An arginine on one of the target's helices stood out in this site: the starting binder surrounded it with acidic and hydrophobic side chains from two helices. The target was a DUF3783 domain-containing protein from Lachnospiraceae, possibly just one domain of it, and the binder was a helical minibinder of 73 residues. Every structure and every effect on binding came from a prediction model's assessment of the interface, and none was measured.

Target sequence: MEQSKILLYNLKSAKGSKIEKLCKRLSIEVKHVVEEEYLNSIGNLAGTLEKKEDNQLNGRTEEAFQDEMFIMVNFTDSLLDQFLKEYRKTHIDSVSLRAIMTPNNQVWNSYELYHELCRERDAMKAFE

Starting binder: NEDEEIIEAAFRDYMEDLGSAVQLAGENSEETISAFANALASLYAEERGEEEASEEVKEAFKRLLEEFVRRLQ

Backbone model:
């Protein structure tokens, strides 16, 4: 029912192009998020929340991160399954910062999500 | 049982290569954790030429994902 989307950060590279091709095959809408949008909520960027905090406040003192990141929006269980399989089958280099948008995180801005994903990435390295 | 080491290695490989918002699973519900674990199990089954993952495989991935989420806390 709702349109599946993926928000891409710092993926204007050949890797990003491969991800876009995969998304087009799966009918996933692609949005490249730019630094000027980092203070908007994830839900606003995804089109699931109204713009309430589209102003540019003191949060802009943080410099934009340059790490690759993507956020999966409105993925059904079936689409998630397909996306993971196609990503692996096409041998696209990994993107270490990956998230699914949820009711809890859709109110976060990109900086908040980025910092949490970094924590998760570091925890995965210690998971042994 | 004999596949536990293989499943664990696959889990680490999948989490490093394909990743997921594990924090999302830990914050949302057991339903979210189960959905992602089933997706990983389905990938595992397909790579082995099976039509679908057995319940044993699904449960193994669920245990691994739950342990990972627990360590995030």
């Amino acid at each position: 029912m709702e349109q599946s989307k993926i928000l891409l950060y710092n993926l204007k590279s050949a890797k990003g192009s491969k991800i876009e091709k995969l998304c087009k095959r799966l009918s996933i809408e692609v949005k490249h998020v730019v630094e000027e949008e980092y203070l908007n909520s994830i839900g606003n960027l995804a089109g699931t929340l109204e713009k309430k905090e589209d102003n540019q406040l003191n949060g802009r003192t943080e410099e934009a991160f340059q790490d690759e990141m993507f956020i999966m929006v409105n993925f059904t269980d079936s689409l998630l399954d397909q996306f993971l399989k196609e990503y692996r089958k096409t041998h696209i280099d990994s993107v270490s910062l990956r998230a699914i948008m949820t009711p809890n995180n859709q109110v976060w801005n990109s900086y908040e999500l980025y910092h949490e994903l970094c924590r998760e990435r570091d925890a995965m390295k210690a998971f042994e | 049982n004999e596949d536990e080491e293989i499943i664990e290695a696959a889990f680490r490989d999948y989490m490093e290569d394909l990743g997921s918002a594990v924090q999302l699973a830990g914050e949302n519900s057991e339903e979210t954790i189960s959905a992602f674990a089933n997706a990983l199990a389905s990938l595992y089954a397909e790579e082995r030429g099976e039509e679908e993952a057995s319940e044993e495989v699904k449960e193994a991935f669920k245990r691994l994902l739950e342990e990972f989420v627990r360590r995030l806390q």

That arginine was Arg88, and it formed salt bridges with the binder's Asp13, Asp17 and Glu47. The binder's second helix lay along the target's Leu80, Asp81 and Lys85, and its third against Met124 and Phe127. A loop joined the first two helices. From here on, replacements are always in the binder, and residues numbered above 73 are always the target's.

The first variant, p.Leu24Ile, ranked about level with the start. In the loop, leucine had only grazed the target's Glu120, whereas isoleucine rested against Ile100. This hydrophobic pairing brought no clear gain, and the start remained the running best.

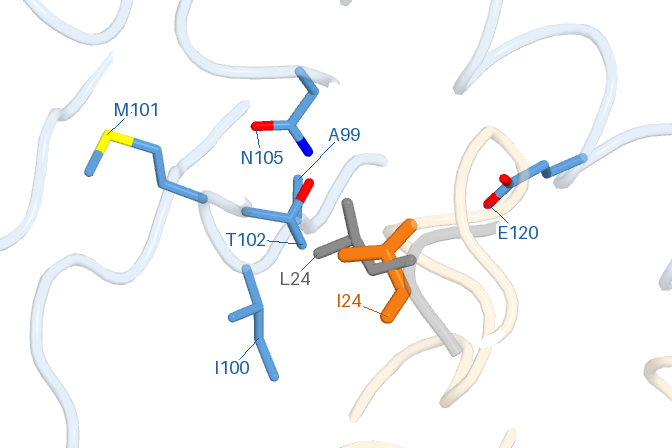
The site of p.Leu24Ile near Ile100 and Glu120, with the old side chain gray, the new one orange and target residues blue. The close-ups each come from a single predicted structure, whose polar contacts are dashed; the discussion ignores those that don't recur across predictions.

With p.Val22Ser, predicted binding was essentially unchanged. This loop valine had scarcely reached Glu120, and the smaller, polar serine settled against Leu117. Valine apparently had little to lose in this arrangement, but the replacement was not kept.

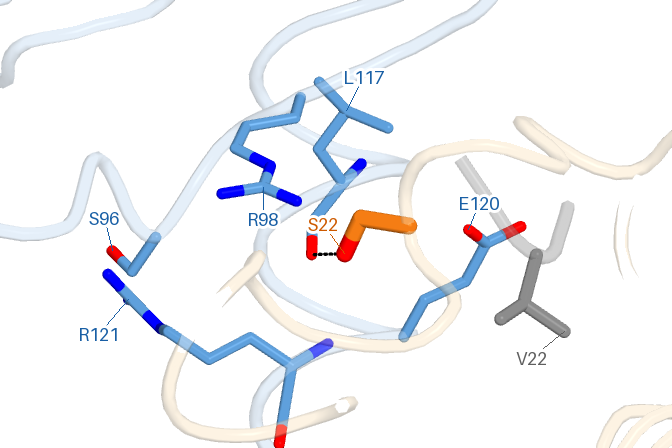
p.Val22Ser near the target's Leu117 and Glu120, with the old binder overlaid on the new pose.

The variant p.Leu24Arg ranked lower. The model could not place it reliably, so there were no new contacts to compare with leucine's light touch on Glu120. Since isoleucine had been tolerated, a long, charged side chain probably suited this spot poorly.

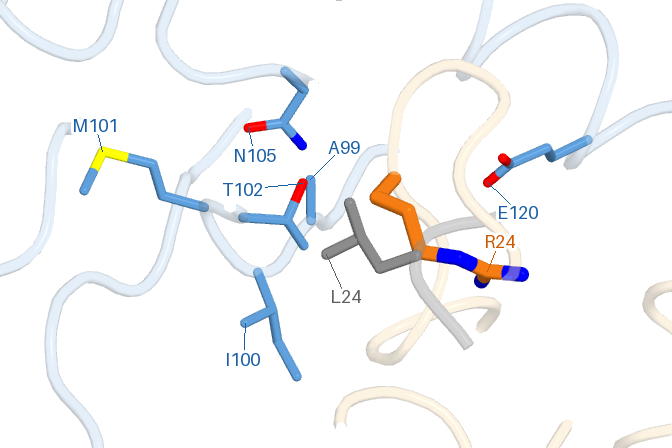
p.Leu24Arg with the target's Ile100, Thr102 and Glu120.

Next, p.Glu16Asp + p.Glu46Leu + p.Phe68Val left the ranking about where it was. In the first helix, Asp16 escaped the like-charge approach to Glu128. In the second, Leu46 still lay against Lys85 but could form no salt bridge. In the third, Val68 kept Met124 while giving up Ala123 and Phe127. Relief and losses may have cancelled, and the set was dropped.

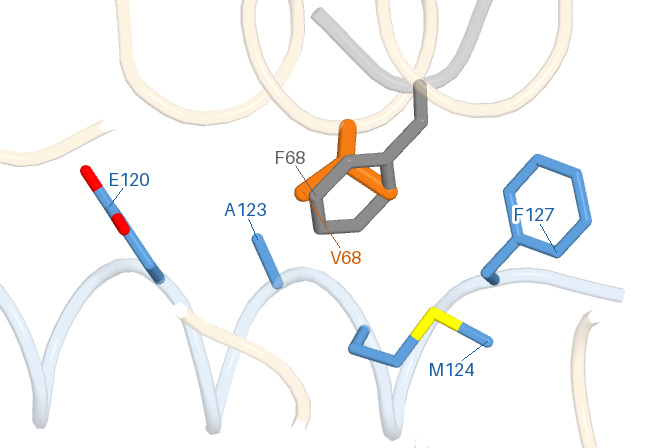
p.Phe68Val beside the target's Ala123, Met124 and Phe127.

Predicted binding was weaker for p.Glu46Lys + p.Leu72Ile, which had no dependable pose. Glu46 had paired with the target's Lys85, while Leu72, in the third helix, had contacted Arg119 and Glu120. Setting lysine against lysine could have caused repulsion, though the two replacements were not separated.

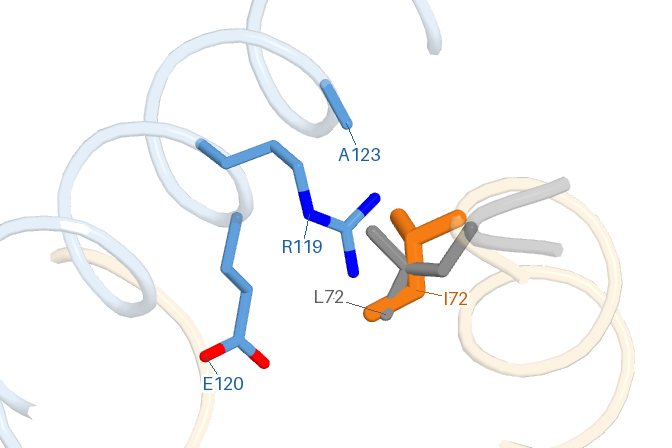
p.Leu72Ile near the target's Arg119, Glu120 and Ala123.

The pair p.Asp17Glu + p.Leu72Arg made no clear difference to the ranking. Glu17 preserved the salt bridge to Arg88 but lost a backbone hydrogen bond to Arg98. Arg72 gained a salt bridge to Glu120, while the binder's hold on Ala123 and Phe127 loosened. This apparent trade was not carried forward.

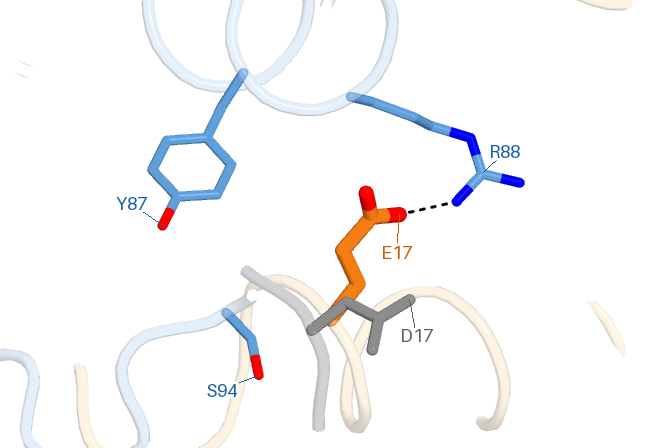
p.Asp17Glu with the target's Tyr87, Arg88 and Ser94.

For p.Asp17Phe + p.Leu64Ile, predicted binding again stayed about the same. Phe17 exchanged aspartate's polar contacts for packing against Tyr87 and Arg88, and position 64, in the third helix, still only brushed Phe127. An aromatic ring can lie along an arginine, which may have compensated for the lost salt bridge. The start remained the running best.

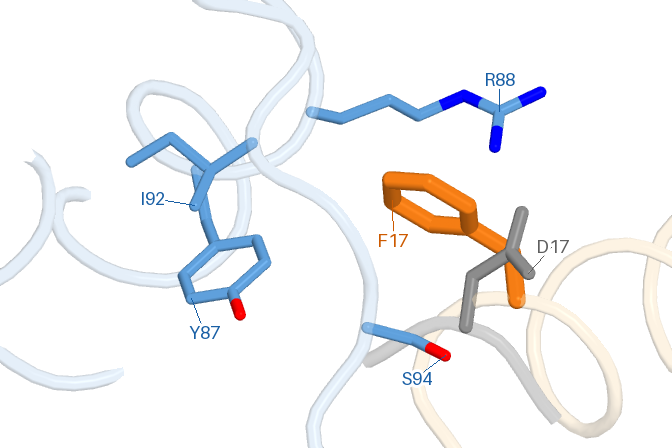
p.Asp17Phe among the target's Tyr87, Arg88, Ile92 and Ser94.

The single replacement p.Gln23Gly ranked higher and became the running best. Glutamine had leaned on Trp108 and Glu116, whereas glycine made only faint contact with Ile100 and Thr102. Elsewhere, the binder's Gly19 gained a backbone hydrogen bond to Arg98, Phe36 reached Leu84 and Ala39 met Asp81, although Arg71 lost its hydrogen bond to Phe127. Glycine allows backbone angles that other residues resist, so it plausibly let the loop settle more favorably.

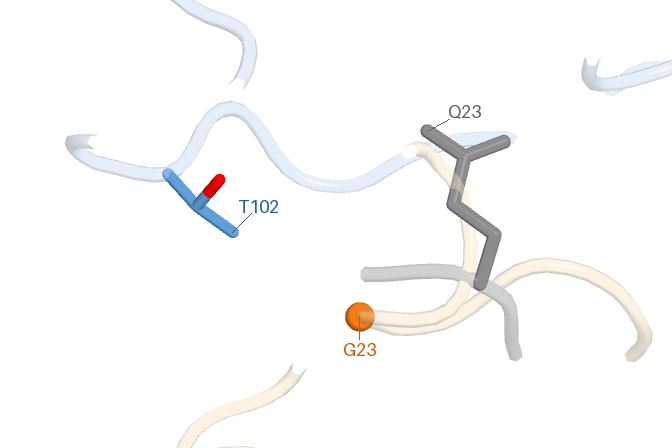
p.Gln23Gly near the target's Thr102, with the old binder overlaid on the new pose.

On that background, p.Leu24Asn ranked lower. Leucine had now been resting on Glu120; asparagine instead hydrogen-bonded to Asn105. The binder's Met15 lost its backbone bond to Arg98, and Leu18 left Arg88. Taken with the isoleucine and arginine variants, this suggested that position 24 preferred a hydrophobic side chain.

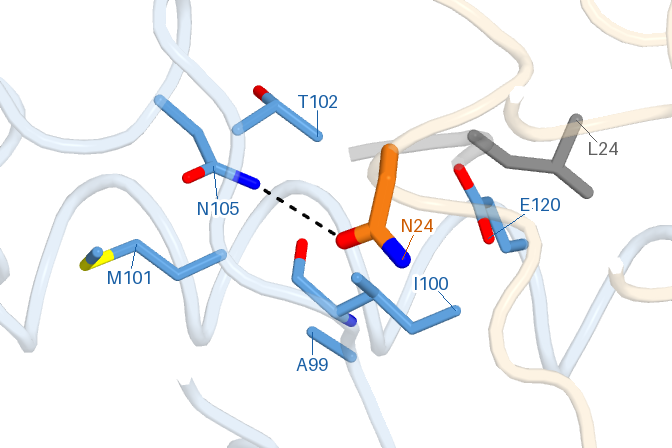
p.Leu24Asn with the target's Ile100, Asn105 and Glu120.

Predicted binding weakened with p.Met15Val + p.Leu18Glu + p.Glu47Gln. Val15 kept Met124 but lost the backbone bond to Arg98. Leu18, at the end of the first helix, had nestled against Leu84, Tyr87 and Arg88, while glutamate hardly engaged the target. Neutral Gln47 gave up a salt bridge to Arg88. Any of these losses could have contributed.

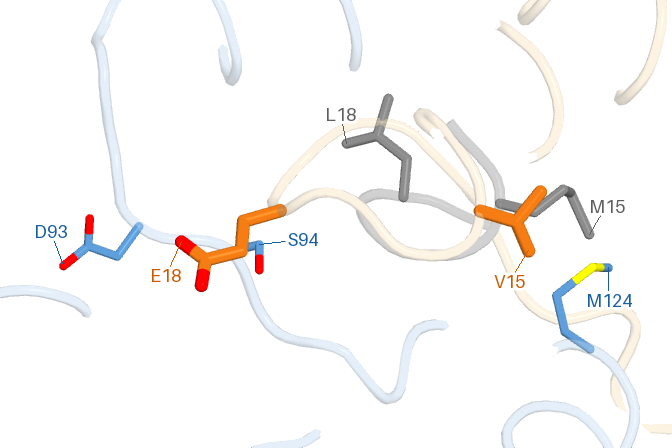
p.Leu18Glu and p.Met15Val with the target's Asp93, Ser94 and Met124, the old binder overlaid on the new pose.

The loop variant p.Gly19Arg ranked below the running best. Arginine retained glycine's backbone bond to Arg98 and added contact with Ser94, but the neighboring Leu18 came away from Leu84 and Arg88. Accommodating a large side chain seemed to rearrange the loop at the expense of that packing.

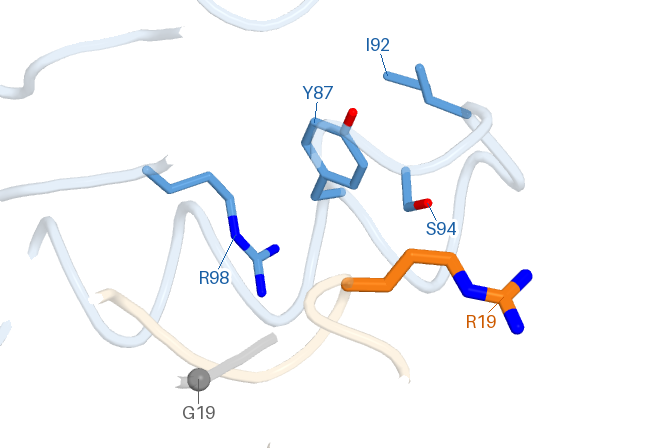
p.Gly19Arg near the target's Tyr87, Ser94 and Arg98, with the old binder overlaid on the new pose.

With p.Glu27His, further along the loop, predicted binding was weaker. Histidine lay against Asn104, which glutamate had barely reached, and no contact was lost. The contacts did not explain this result.

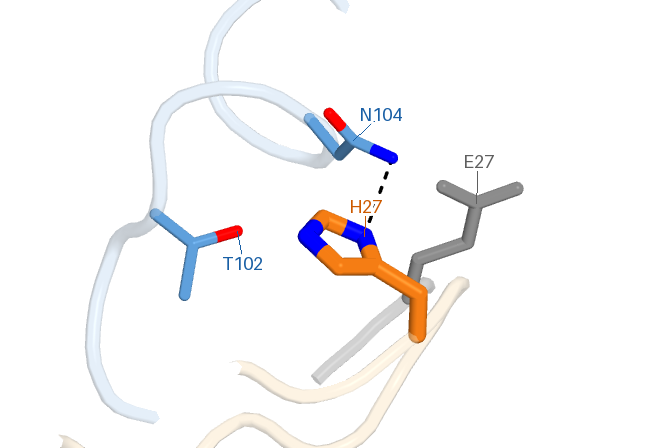
p.Glu27His beside the target's Thr102 and Asn104.

The combination p.Asp17Ser + p.Ala39Phe + p.Leu43Val ranked far lower, and its placement was uncertain. Previously, Asp17 had paired with Arg88, Ala39 had sat against Leu80 and Asp81, and Leu43 against Lys85 and Arg88. Phenylalanine may have been too bulky for alanine's place in the second helix, but the other replacements could also have mattered.

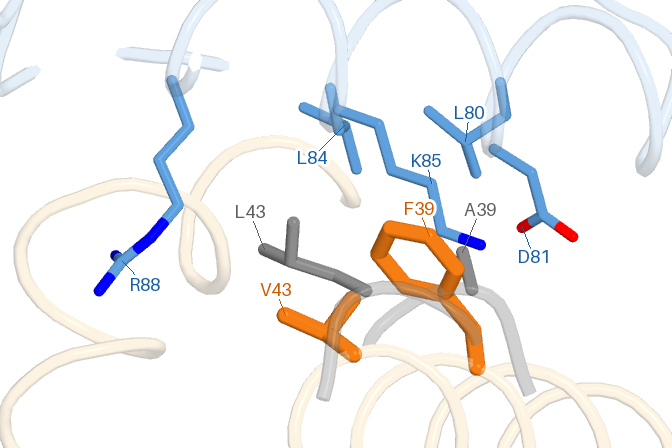
p.Ala39Phe and p.Leu43Val facing the target's Leu80, Asp81, Leu84, Lys85 and Arg88.

Predicted binding was much weaker for p.Ala25Pro + p.Ala35Glu + p.Leu72Ala, which also lacked a trustworthy pose. Ala25 had made a backbone hydrogen bond to Asn105, Ala35 had sat near Asp77 and Leu80, and Leu72 had contacted Arg119 and Glu120. Proline restricts the backbone and has no amide hydrogen, glutamate could repel Asp77, and alanine offers less packing than leucine. All were possible causes.

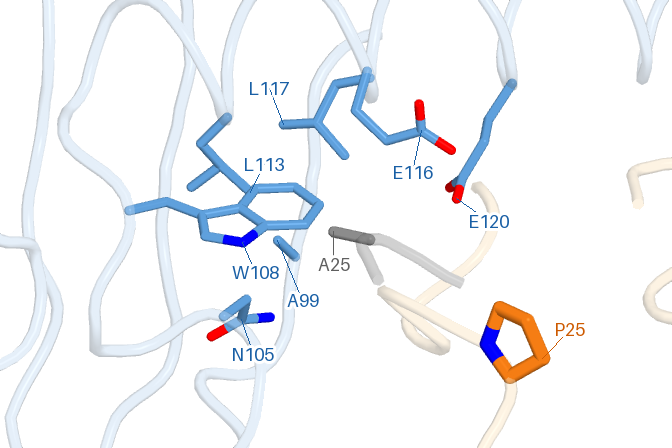
p.Ala25Pro near the target's Asn105, Trp108 and Glu116, with the variant overlaid on the earlier design's pose.

The loop pair p.Ala25Tyr + p.Glu27Pro ranked higher and became the running best. Position 25 exchanged its backbone bond to Asn105 for tyrosine hydrogen bonds to Glu116 and Glu120, and Pro27 fitted against Asn104. The binder's Ala35 also met Asp77, while Leu18 lost a backbone bond to Arg98. A hydroxyl suits those carboxylates, and proline may have steadied the loop, but neither was tested alone.

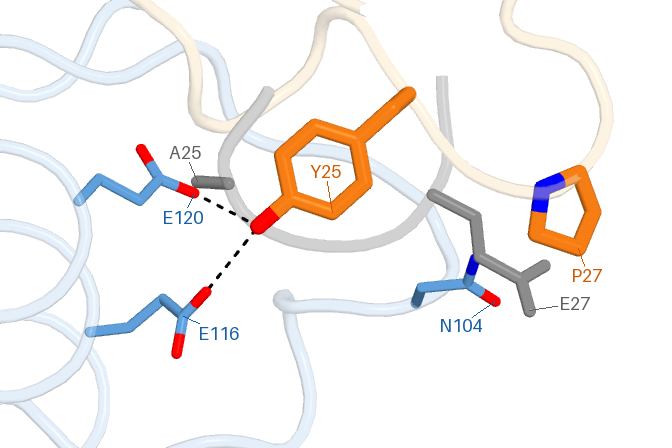
p.Ala25Tyr and p.Glu27Pro with the target's Asn104, Glu116 and Glu120, the old binder overlaid on the new pose.

Then p.Ser20Met + p.Pro27Thr + p.Glu30Asp ranked lower. The loop's Ser20 had hydrogen-bonded to the backbone of Arg98; methionine, lacking a hydroxyl, lay against the target's Met72 instead. Thr27 kept Asn104, and position 30, in the second helix, had no lasting contact either way. The binder's Val22 lost Leu117 and its backbone bond to Glu120, and Tyr25 lost Glu116, suggesting that the loop had been unsettled.

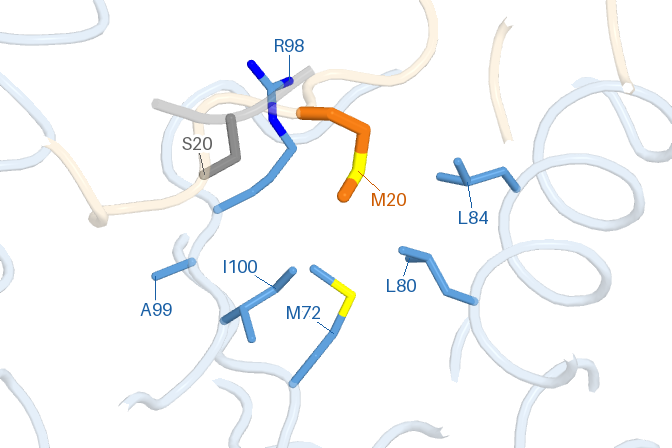
p.Ser20Met among the target's Met72, Leu84, Arg98 and Ile100.

With p.Tyr25Arg, predicted binding held roughly steady. In place of tyrosine's hydrogen bonds, arginine formed a salt bridge to Glu116 but approached the similarly charged Arg119. Attraction and repulsion may have balanced, and tyrosine was retained.

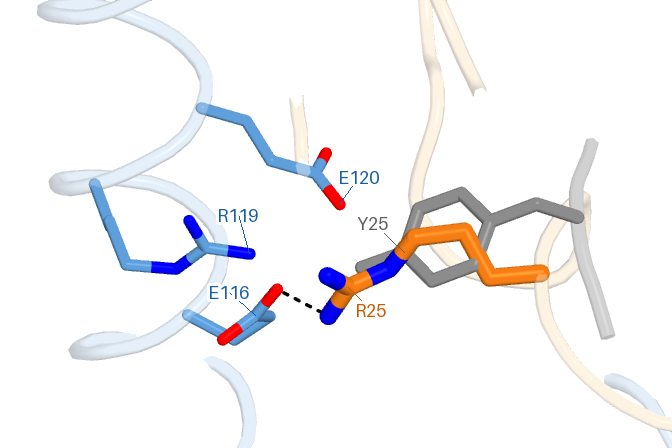
p.Tyr25Arg with the target's Glu116, Arg119 and Glu120.

In the second helix, p.Thr32Val + p.Ser34Arg + p.Leu43Ile gave stronger predicted binding and became the running best. Val32 kept threonine's contact with Ile100, with a methyl replacing the hydroxyl. Position 43 shifted from Lys85 and Arg88 to Leu84 and Lys85, while position 34 had no persistent target contact before or after. Better hydrophobic matching was a reasonable inference, although the credit belonged to the set.

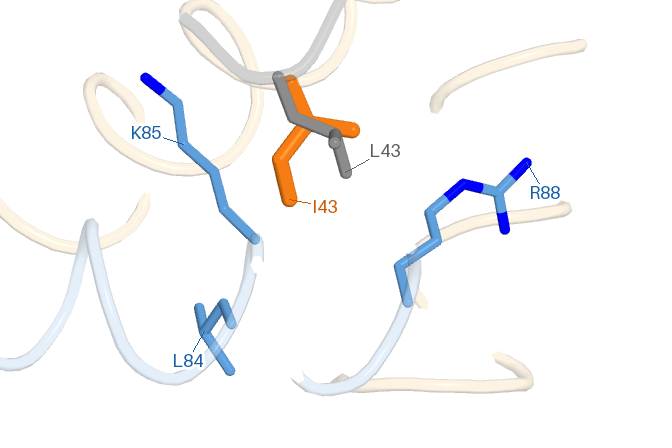
p.Leu43Ile against the target's Leu84, Lys85 and Arg88.

The variant p.Val22Trp + p.Asn28Asp ranked lower. By now, Val22 was tucked against Leu113, Glu116, Leu117 and Glu120. Tryptophan instead packed on the target's Met72, Leu84 and Arg98, while Asp28, at a previously unengaged loop position, hydrogen-bonded to Thr102 and Asn104. However, the binder's Gly19 and Ser20 lost their bonds to Arg98. The new contacts apparently did not repay the disturbance to the loop.

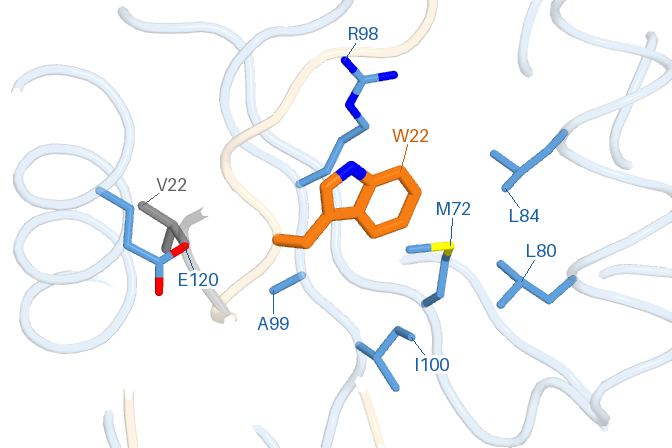
p.Val22Trp with the target's Met72, Leu84, Arg98 and Glu120, the old binder overlaid on the new pose.

The best design overall therefore carried p.Gln23Gly + p.Ala25Tyr + p.Glu27Pro + p.Thr32Val + p.Ser34Arg + p.Leu43Ile. It ranked far higher than the start, and its predicted interface was confident.

Final binder: NEDEEIIEAAFRDYMEDLGSAVGLYGPNSEEVIRAFANALASIYAEERGEEEASEEVKEAFKRLLEEFVRRLQ

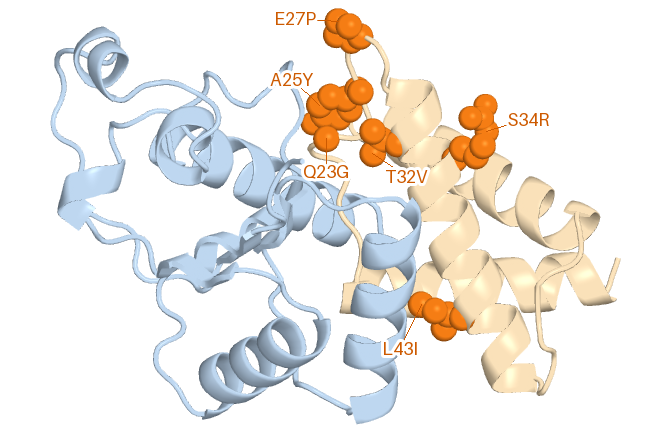
The whole final complex, with the target pale blue, the binder pale orange and side chains that differ from the start as orange spheres.

So what did this target want from a binder? Around its Arg88, the predictions favored a design with acids at binder positions 13, 17 and 47, although phenylalanine was tolerated at 17 in one combination. They favored hydrophobic side chains at 18, 32, 36 and 43 to cover the target's Leu80, Leu84, Tyr87 and Ile100, with small alanines at 35 and 39. Phe68 and Arg71 of the binder maintained contact with Met124 and Phe127.

In the loop, the predictions favored glycines at 19 and 23, serine at 20 beside the target's Arg98, a compact valine at 22 and a hydrophobic residue at 24. Tyrosine or arginine at 25 suited the target's acidic Glu116 and Glu120, accompanied by proline at 27.

The replacements to avoid, by prediction, were arginine at 19, arginine or asparagine at 24, and histidine at 27. Evidence from combinations also cautioned, less firmly, against bulk at 20, 22 or 39, proline at 25, acids at 18 or 35, and lysine at 46. Above all, the predictions favored preserving the loop's fit along the target's Arg98 and Glu120 over adding contacts that disturbed it.